The target was a RAMA domain-containing protein from Actinomadura, possibly a single domain of it.

Target sequence: MIGFGDDPNSVLRRLAGLNATVSPRVGNRVEDQPNEHKDGKLLPLIEAGRLRAGDMLIWRRPRKKETYRATVTERGCIRLEDGEVFTDPSPAAAKLAGQQTNGWDAWKFDGTKLNDLK

Starting antibody Fv, with heavy (HC) and light (LC) chains each numbered sequentially: VH: QVQLVQSGAEVKKPGASVKVSCRASGYTITSYFMHWVRQAPGQGLEWMGWSNAKYDMTNYTQKFQGRVTLTTDTSINTAYMELSRLRPDDTAVYYCARRYSRSPYSFALDPWGQGTLVTVSS VL: QSVLTQPPSASGSPGQSVTISCTGTSNNILGGNYVSWYQHHPGKAPKLMIYEDSKRPSGVPDRFSGSKSGNTASLTVSGLQAEDEADYYCNSNDRRIGLVFGGGTKLTVL

Computed backbone of the complex, before any changes:
């Protein structure tokens, strides 16, 4: 039975967040971020074992003196620090840069561009 | 009755290319990752890469990047592995194998094709 | 150079038990990836004997069992029979490399 809740990544998220203080209902998350449960463009990399839910993505912009962080969701979306969830890494990067941006080149996992994990 | 049937043995000269087919029956090839594994004489099993036709994605080990191409013809439920610029040390039995689970933690391969011997000699 | 380490050989007499180890790293076995085991007779395709650490596919005798503790997986073959003489490979996913096989263990039935 594949689903939310009992896979190893879900257990780790609950322990790290002390899930006893957070309601098991996910209404706020579902209502606030409907994309979180959609299949994202990173899902094939999760299924391939190249990424996992909860992995941190980093985008350094040294000329701007900016560093952005995001996390991979269970269905392969990308969640920004403000909580907004995108199904595609490029619109996520574009929001942060304020211009069209190739998120597959911008975001890196453990120093490796998303495009190079394909 | 899931089955993978591969094309027959091939003899090639160095510098040539080979394209091995892997026809699936009993399931739809777009539903699962397809892996390719080879075994050279006297050696162990060596993973080459995977393809996933649903996502139109492929992944290759660094060793084979630039020489291997994995494709799928979904209309005939068949995967292909093409290896170019063949060398004598590419002589091996080449297998296709289905990864049956989508769990990111489970990578078991079942079934395997019967294998295709590719011999590369001058 | 396999990131999954197996002994190169193992042996036992008919009726005995043999255990083959497979030791990995934090990028594969210790990182929560399941282990599979394959039996490989010369001239045939590898056969899946164990998946998800300890489960047997249909048709695999229950004298084959698998376990995992920490970064080490084990395949145990009990009640050894002549046809068990084969190469055995462990397998897991490695987050940095992709799918990895151990170097293989040649099991000899004496």
């Amino acid at each position: 039975m594949i689903g939310f809740g009992d896979d190893p990544n879900s257990v780790l998220r609950r322990l790290a967040g002390l899930n006893a203080t957070v309601s098991p209902r996910v209404g706020n998350r579902v209502e606030d971020q409907p994309n979180e449960h959609k299949d994202g463009k990173l899902l094939p990399l999760i299924e391939a074992g190249r990424l996992r839910a909860g992995d941190m993505l980093i985008w350094r912009r040294p000329r701007k003196k900016e560093t952005y962080r995001a996390t991979v969701t269970e269905r392969g979306c990308i969640r920004l620090e403000d909580g907004e969830v995108f199904t595609d890494p490029s619109p996520a990067a574009a929001k942060l840069a304020g211009q069209q941006t190739n998120g597959w080149d911008a975001w890196k996992f453990d120093g490796t561009k998303l495009n190079d994990l394909k | 009755q899931v089955q993978l049937v591969q094309s027959g043995a091939e003899v090639k000269k160095p510098g040539a290319s080979v394209k091995v087919s892997c026809r699936a029956s009993g399931y739809t090839i777009t539903s699962y990752f397809m892996h390719w594994v080879r075994q050279a004489p006297g050696q162990g099993l060596e993973w080459m890469g995977w393809s996933n036709a649903k996502y139109d994605m492929t992944n290759y080990t660094q060793k084979f990047q630039g020489r291997v191409t994995l494709t799928t013809d979904t209309s005939i439920n068949t995967a292909y592995m093409e290896l170019s610029r063949l060398r004598p040390d590419d002589t091996a039995v080449y297998y296709c194998a289905r990864r049956y689970s989508r769990s990111p933690y489970s990578f078991a391969l079942d079934p395997w094709g019967q294998g295709t011997l590719v011999t590369v000699s001058s | 150079q396999s990131v999954l380490t197996q002994p190169p050989s193992a042996s036992g007499s008919p009726g005995q038990s043999v255990t083959i180890s497979c030791t990995g790293t934090s990028n594969n076995i210790l990182g929560g990836n399941y282990v599979s085991w394959y039996q490989h007779h010369p001239g045939k395709a590898p056969k899946l004997m164990i998946y998800e650490d300890s489960k047997r596919p249909s048709g695999v005798p229950d004298r084959f069992s698998g376990s995992k503790s920490g970064n080490t997986a084990s395949l145990t073959v009990s009640g050894l029979q002549a046809e068990d003489e084969a190469d055995y490979y462990c397998n897991s996913n490695d987050r940095r490399i992709g799918l990895v096989f151990g170097g293989g263990t040649k099991l000899t039935v004496l």

Nothing was measured experimentally; all structures and binding effects are computational predictions.

## Candidate 1: HC Y55 and F107

The first substitutions were HC Y55→N and HC F107→D. Y55, in CDR-H2, packed on P44 and E47 of a target helix and hydrogen-bonded to E47, while F107, in CDR-H3, lay against target A48 and G49. The variant was predicted to bind far worse than the starting baseline, and no reliable pose emerged. Trading aromatic rings for small polar groups probably left the helix end poorly covered, though either change could have been responsible.

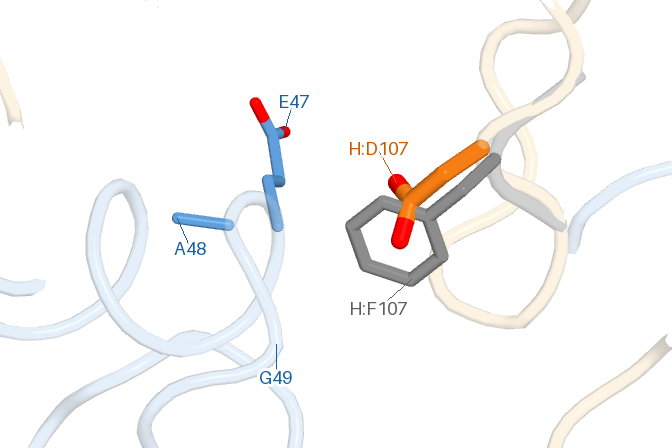
HC F107→D overlaid on the earlier pose near target E47, A48 and G49, with the old side chain gray, the new one orange and target residues blue. The close-ups each come from a single predicted structure, whose polar contacts are dashed; the description keeps to bonds found in a majority of the models.

## Candidate 2: HC M57 and N59

HC M57→F and HC N59→D both lay in CDR-H2. M57 touched target P44, L45 and K118, and N59 rested on K118 and hydrogen-bonded to its backbone. Set against the baseline, the variant was a far weaker binder in the prediction and could not be placed with confidence. A rigid ring may have fitted less well than flexible methionine, or aspartate may have missed the amide's ability to donate a hydrogen bond.

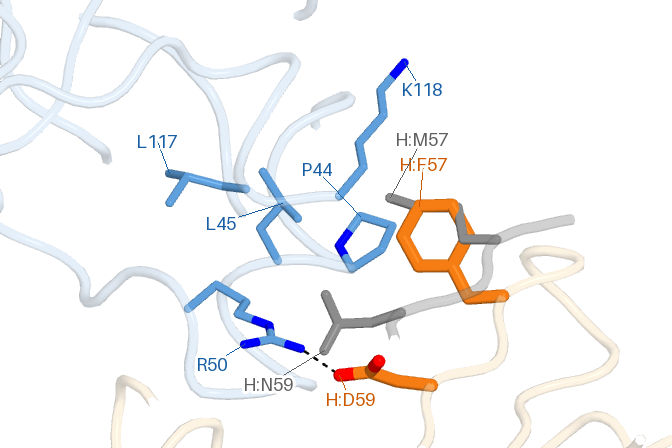
HC M57→F and N59→D with target P44, L45, R50, L117 and K118.

## Candidate 3: HC F33

HC F33→Y altered a CDR-H1 ring that packed on target E47 and A48. The computed result was a large regression from the baseline, with no dependable pose. Only a hydroxyl had been added, suggesting that this site had little tolerance for extra bulk or polarity.

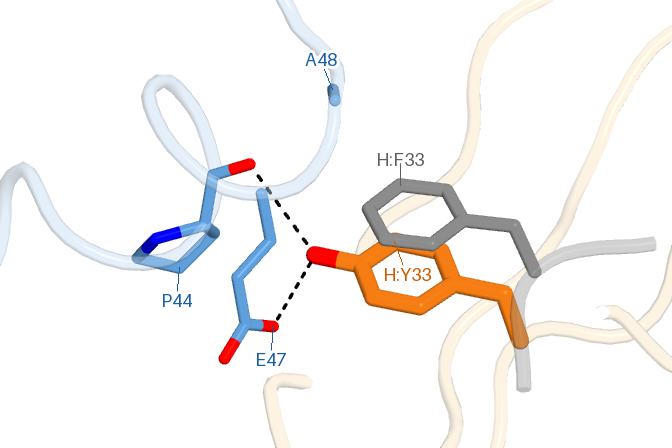
HC F33→Y beside target P44, E47 and A48.

## Candidate 4: HC P104 and LC R95

HC P104→D was paired with LC R95→N. P104, in CDR-H3, touched target I46. R95, in CDR-L3, formed a salt bridge with target D55 and packed on F109 and the like-charged R52. The variant was expected to bind far worse, and its position was uncertain. Aspartate plausibly suited nonpolar I46 poorly, and short, neutral asparagine could not replace the salt bridge.

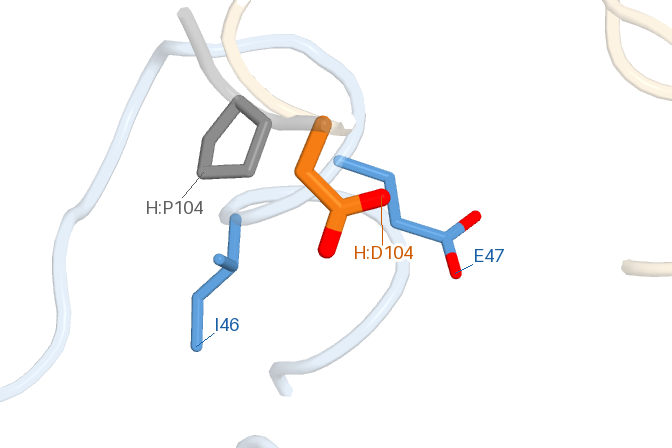
HC P104→D superimposed on the earlier pose near target I46 and E47.

## Candidate 5: LC N93

LC N93→L replaced a CDR-L3 amide that hydrogen-bonded to the backbone of target G49, just beyond the helix. Compared with the baseline, this was a much weaker predicted binder, lacking a credible pose. Leucine's side chain cannot hydrogen-bond, so it probably left that backbone group without a partner.

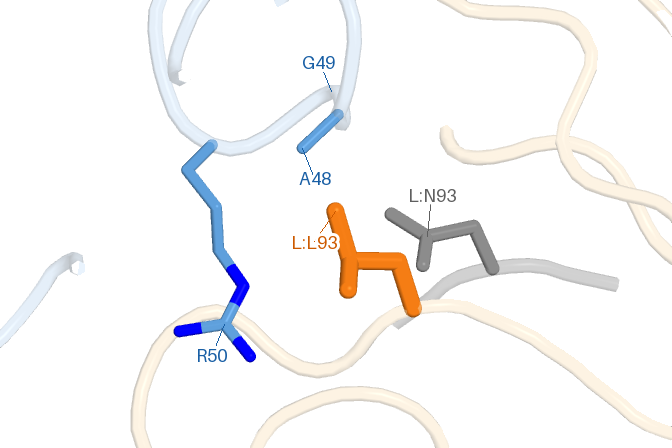
LC N93→L near target A48, G49 and R50.

## Candidate 6: HC Y100 and LC R96

HC Y100→W and LC R96→I changed residues in CDR-H3 and CDR-L3 that had no persistent target contact. The prediction showed essentially no change from the baseline. The pose shifted, but W100 still made no lasting contact and I96 only grazed target R50, which probably explained the indifference. Neither was kept.

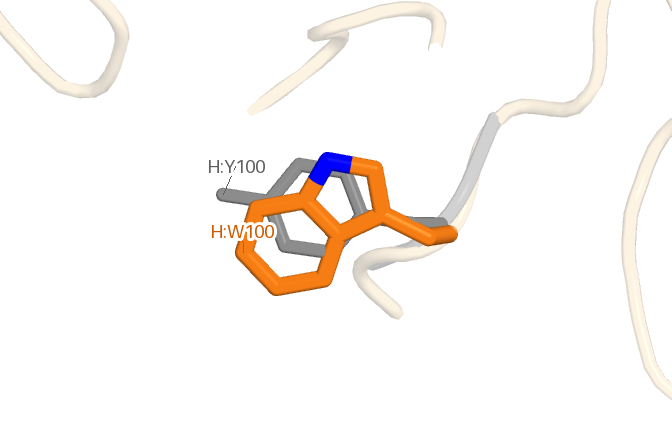
HC Y100→W, with the old binder overlaid on the new pose and no target residue near enough to draw.

## Candidate 7: HC Y105 and LC R95

HC Y105→L accompanied LC R95→F. Both original residues packed on target R52, and R95 also met target F109 and D55. The variant was modelled as binding far worse, without a trustworthy pose. Phenylalanine removed a like charge near R52 but could not pair with D55, and leucine lacked an aromatic face for R52. Either loss may have mattered.

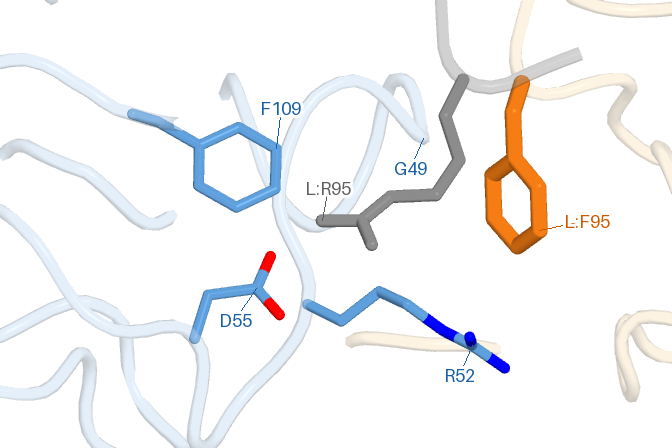
LC R95→F among target G49, R52, D55 and F109.

## Candidate 8: HC N59

HC N59→K changed the residue that touched target K118 and hydrogen-bonded to its backbone. Against the baseline, it was a roughly equivalent predicted binder and was not retained. In a shifted pose, K59 had left K118 and lay near positively charged target R50. The K118 contact therefore appeared dispensable.

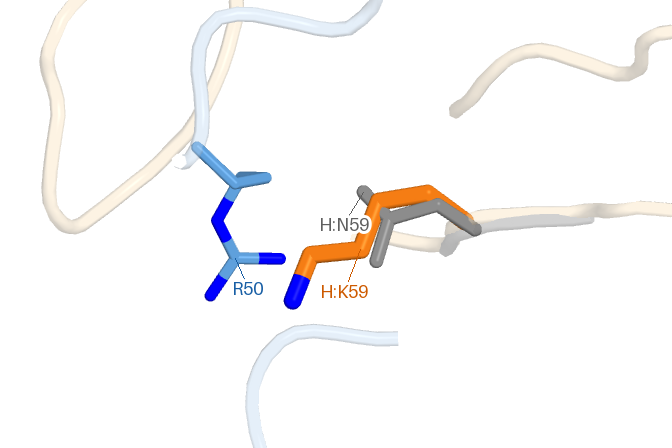
HC N59→K near target R50, with the old binder overlaid on the new pose.

## Candidate 9: LC N28 and G32

LC N28→D and LC G32→Y altered two CDR-L1 positions with no sustained target contact. The pair was a predicted improvement and became the baseline. As the pose shifted, D28 gained a salt bridge and a backbone hydrogen bond with target R52, and Y32 packed on that arginine, while LC G31 lost its backbone hydrogen bond to it. A carboxylate and an aromatic ring both complement arginine, so either or both may have helped.

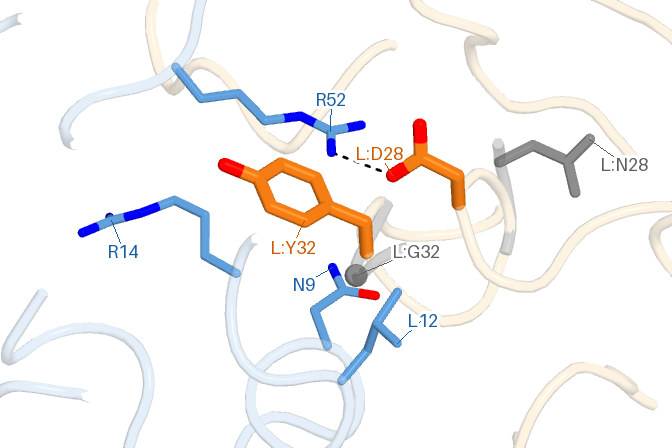
LC N28→D and G32→Y with target N9, L12, R14 and R52, the old binder overlaid on the new pose.

## Candidate 10: HC P104

HC P104→L replaced the proline resting on target I46. The variant was predicted to bind better and was carried forward. The pose moved, and L104 covered target L43, I46 and E47. Neighboring HC Y105 gained packing on target I46 and R52 and a hydrogen bond to the A53 backbone, while HC F107 left target A48. A longer nonpolar side chain probably matched this helix face better, and removing proline may have let the loop adjust.

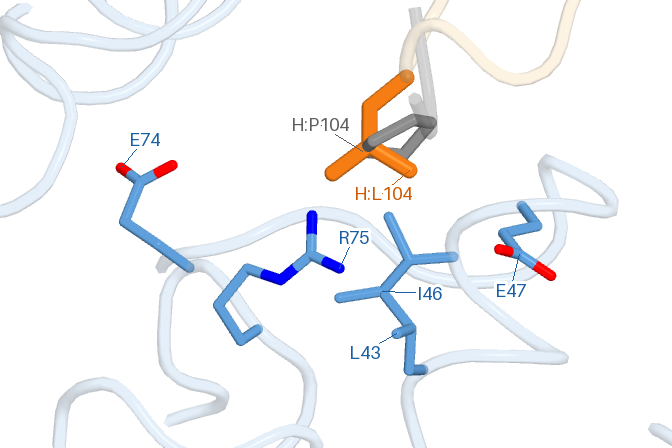
HC P104→L with target L43, I46, E47, E74 and R75.

## Candidate 11: HC S103 and LC D28

HC S103→N was combined with LC D28→E. S103, in CDR-H3, had no regular target contact, whereas D28 held target R52 by a salt bridge and a backbone hydrogen bond. Beside the baseline, the variant was a far weaker computed binder. In the altered pose, E28 kept the salt bridge but lost the hydrogen bond, N103 remained unengaged, and LC R95 gained a backbone hydrogen bond with target R50. Glutamate's extra length may have disturbed the fit, although an effect of N103 on its loop could not be excluded.

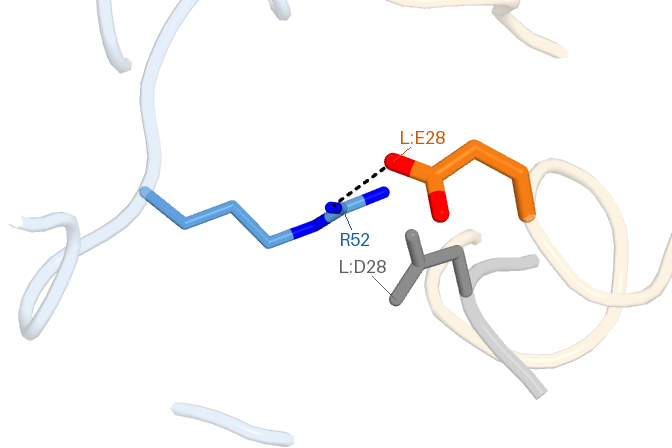
LC D28→E beside target R52.

## Candidate 12: HC N59 and LC N33

HC N59→K was tried with LC N33→D, in CDR-L1. By now N59 only brushed target R50, and N33 only brushed target R52. The modelled outcome was no appreciable change, so the baseline stood. D33 formed a salt bridge with R52, K59 packed on like-charged R50, and LC R95 gained a backbone hydrogen bond with R50. With LC D28 already present, a second carboxylate at R52 may have added little.

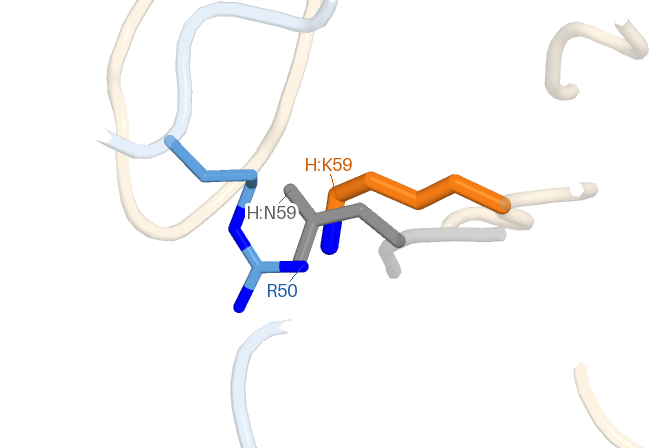
HC N59→K beside target R50.

## Candidate 13: HC F33 and LC N93

HC F33→E and LC N93→R replaced the ring on target E47 and A48 and the amide bonded to the target G49 backbone. The variant was predicted to bind far worse, and no convincing pose was found. Glutamate may have been repelled by E47, and arginine may have been too long for asparagine's place. Both positions had also resisted single substitutions.

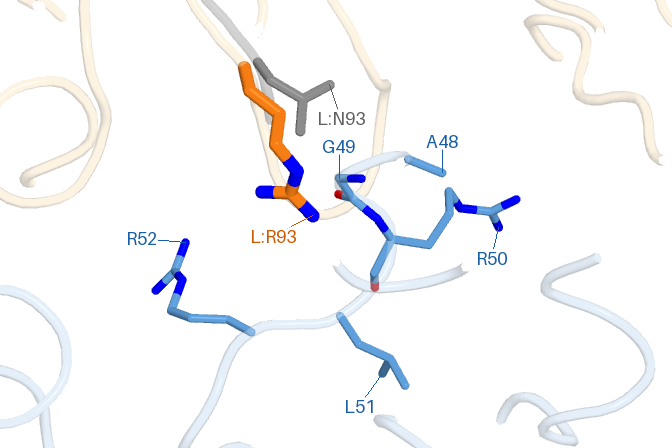
LC N93→R superimposed on the earlier pose near target A48, G49, R50, L51 and R52.

## Candidate 14: HC N59 and LC D28

HC N59→E and LC D28→W changed a marginal contact with target R50 and the two-point hold on target R52. Relative to the baseline, the variant was expected to be a far weaker binder. The pose shifted, and E59 packed on R50 and formed a salt bridge with it, but W28 left R52 and scarcely reached target D6. LC N33 gained a hydrogen bond to R52, and HC Y55 lost its packing on target E47. Losing D28 plausibly outweighed the gains, though E59 was never assessed alone.

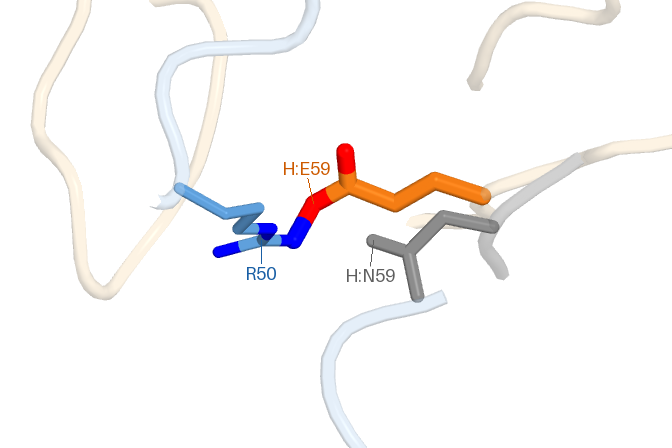
HC N59→E beside target R50.

## Candidate 15: LC D94

LC D94→N neutralized a CDR-L3 residue that only skimmed target G49. This was a predicted regression from the baseline. N94 made no stable contact, and LC D28 lost its backbone hydrogen bond with target R52, although LC N33 bonded to R52 and HC F107 regained target A48. D94 may have acted indirectly, supporting the LC loops or offsetting nearby positive charge.

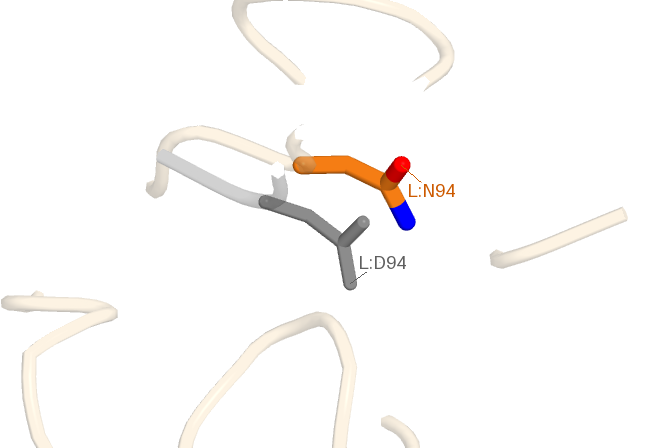
LC D94→N, with no target residue near enough to draw.

## Candidate 16: HC N59 and S101

HC N59→K was joined by HC S101→T. N59 lightly touched target R50, and S101, in CDR-H3, had no consistent target contact. The variant was computed to bind better and became the baseline. The pose shifted, with K59 packing on R50 despite their like charges and T101 still unengaged. These contacts did not explain the gain. K59 had appeared in two neutral candidates, but T101 was never isolated, so neither could take sole credit.

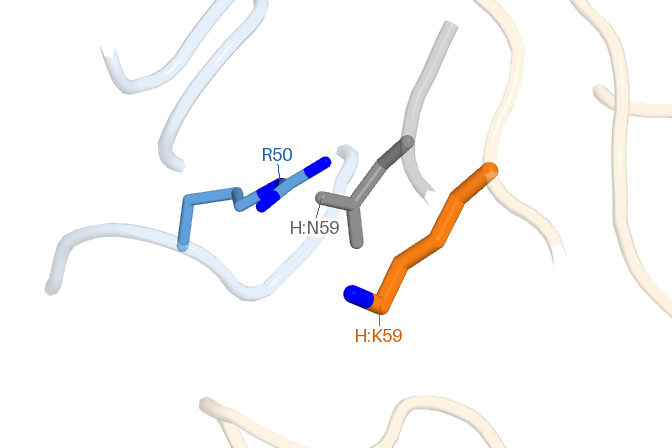
HC N59→K next to target R50.

## The resulting design

Candidate 16 was the best overall, carrying HC N59→K, S101→T and P104→L with LC N28→D and G32→Y. It was predicted to bind far better than the start, and its interface was modelled with moderate confidence.

Final sequence: VH: QVQLVQSGAEVKKPGASVKVSCRASGYTITSYFMHWVRQAPGQGLEWMGWSNAKYDMTKYTQKFQGRVTLTTDTSINTAYMELSRLRPDDTAVYYCARRYTRSLYSFALDPWGQGTLVTVSS VL: QSVLTQPPSASGSPGQSVTISCTGTSNDILGYNYVSWYQHHPGKAPKLMIYEDSKRPSGVPDRFSGSKSGNTASLTVSGLQAEDEADYYCNSNDRRIGLVFGGGTKLTVL

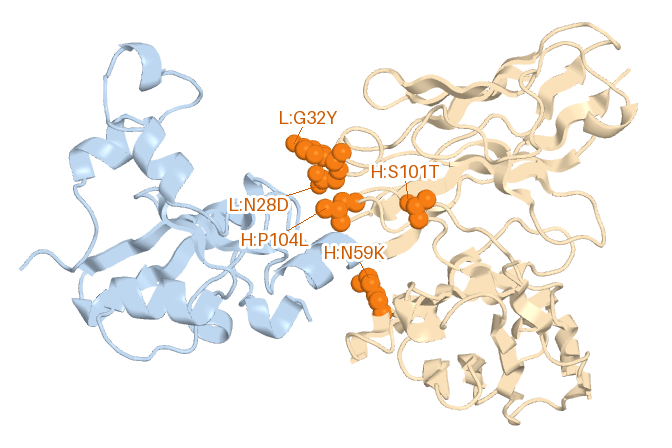
The final complex, with the target pale blue, the binder pale orange and side chains differing from the start as orange spheres.

## What the target asked of a binder

The predictions favored nonpolar and aromatic cover for the target helix from L43 to A48, supplied by HC F33, W50, Y55 and L104, with HC F107 on the adjoining G49. Target E47 also took hydrogen bonds from HC Y55 and, through its backbone, HC R99, plus a salt bridge from HC R102.

In the following loop, the favored arrangement gave target R52 a short acidic partner, LC D28, and aromatic neighbors, LC Y32 and HC Y105. LC R95 and R96 supplied positive charge to target D55 and D110. LC N93 and D94 were best left alone, although neither was among the final model's main contacts.

The predictions argued against even a hydroxyl on HC F33 and against a nonpolar side chain at LC 93. Every candidate that replaced LC D28 or R95, or removed the ring at HC 55, 105 or 107, also fared far worse, though always with a second substitution. A new salt bridge did not by itself ensure better predicted binding.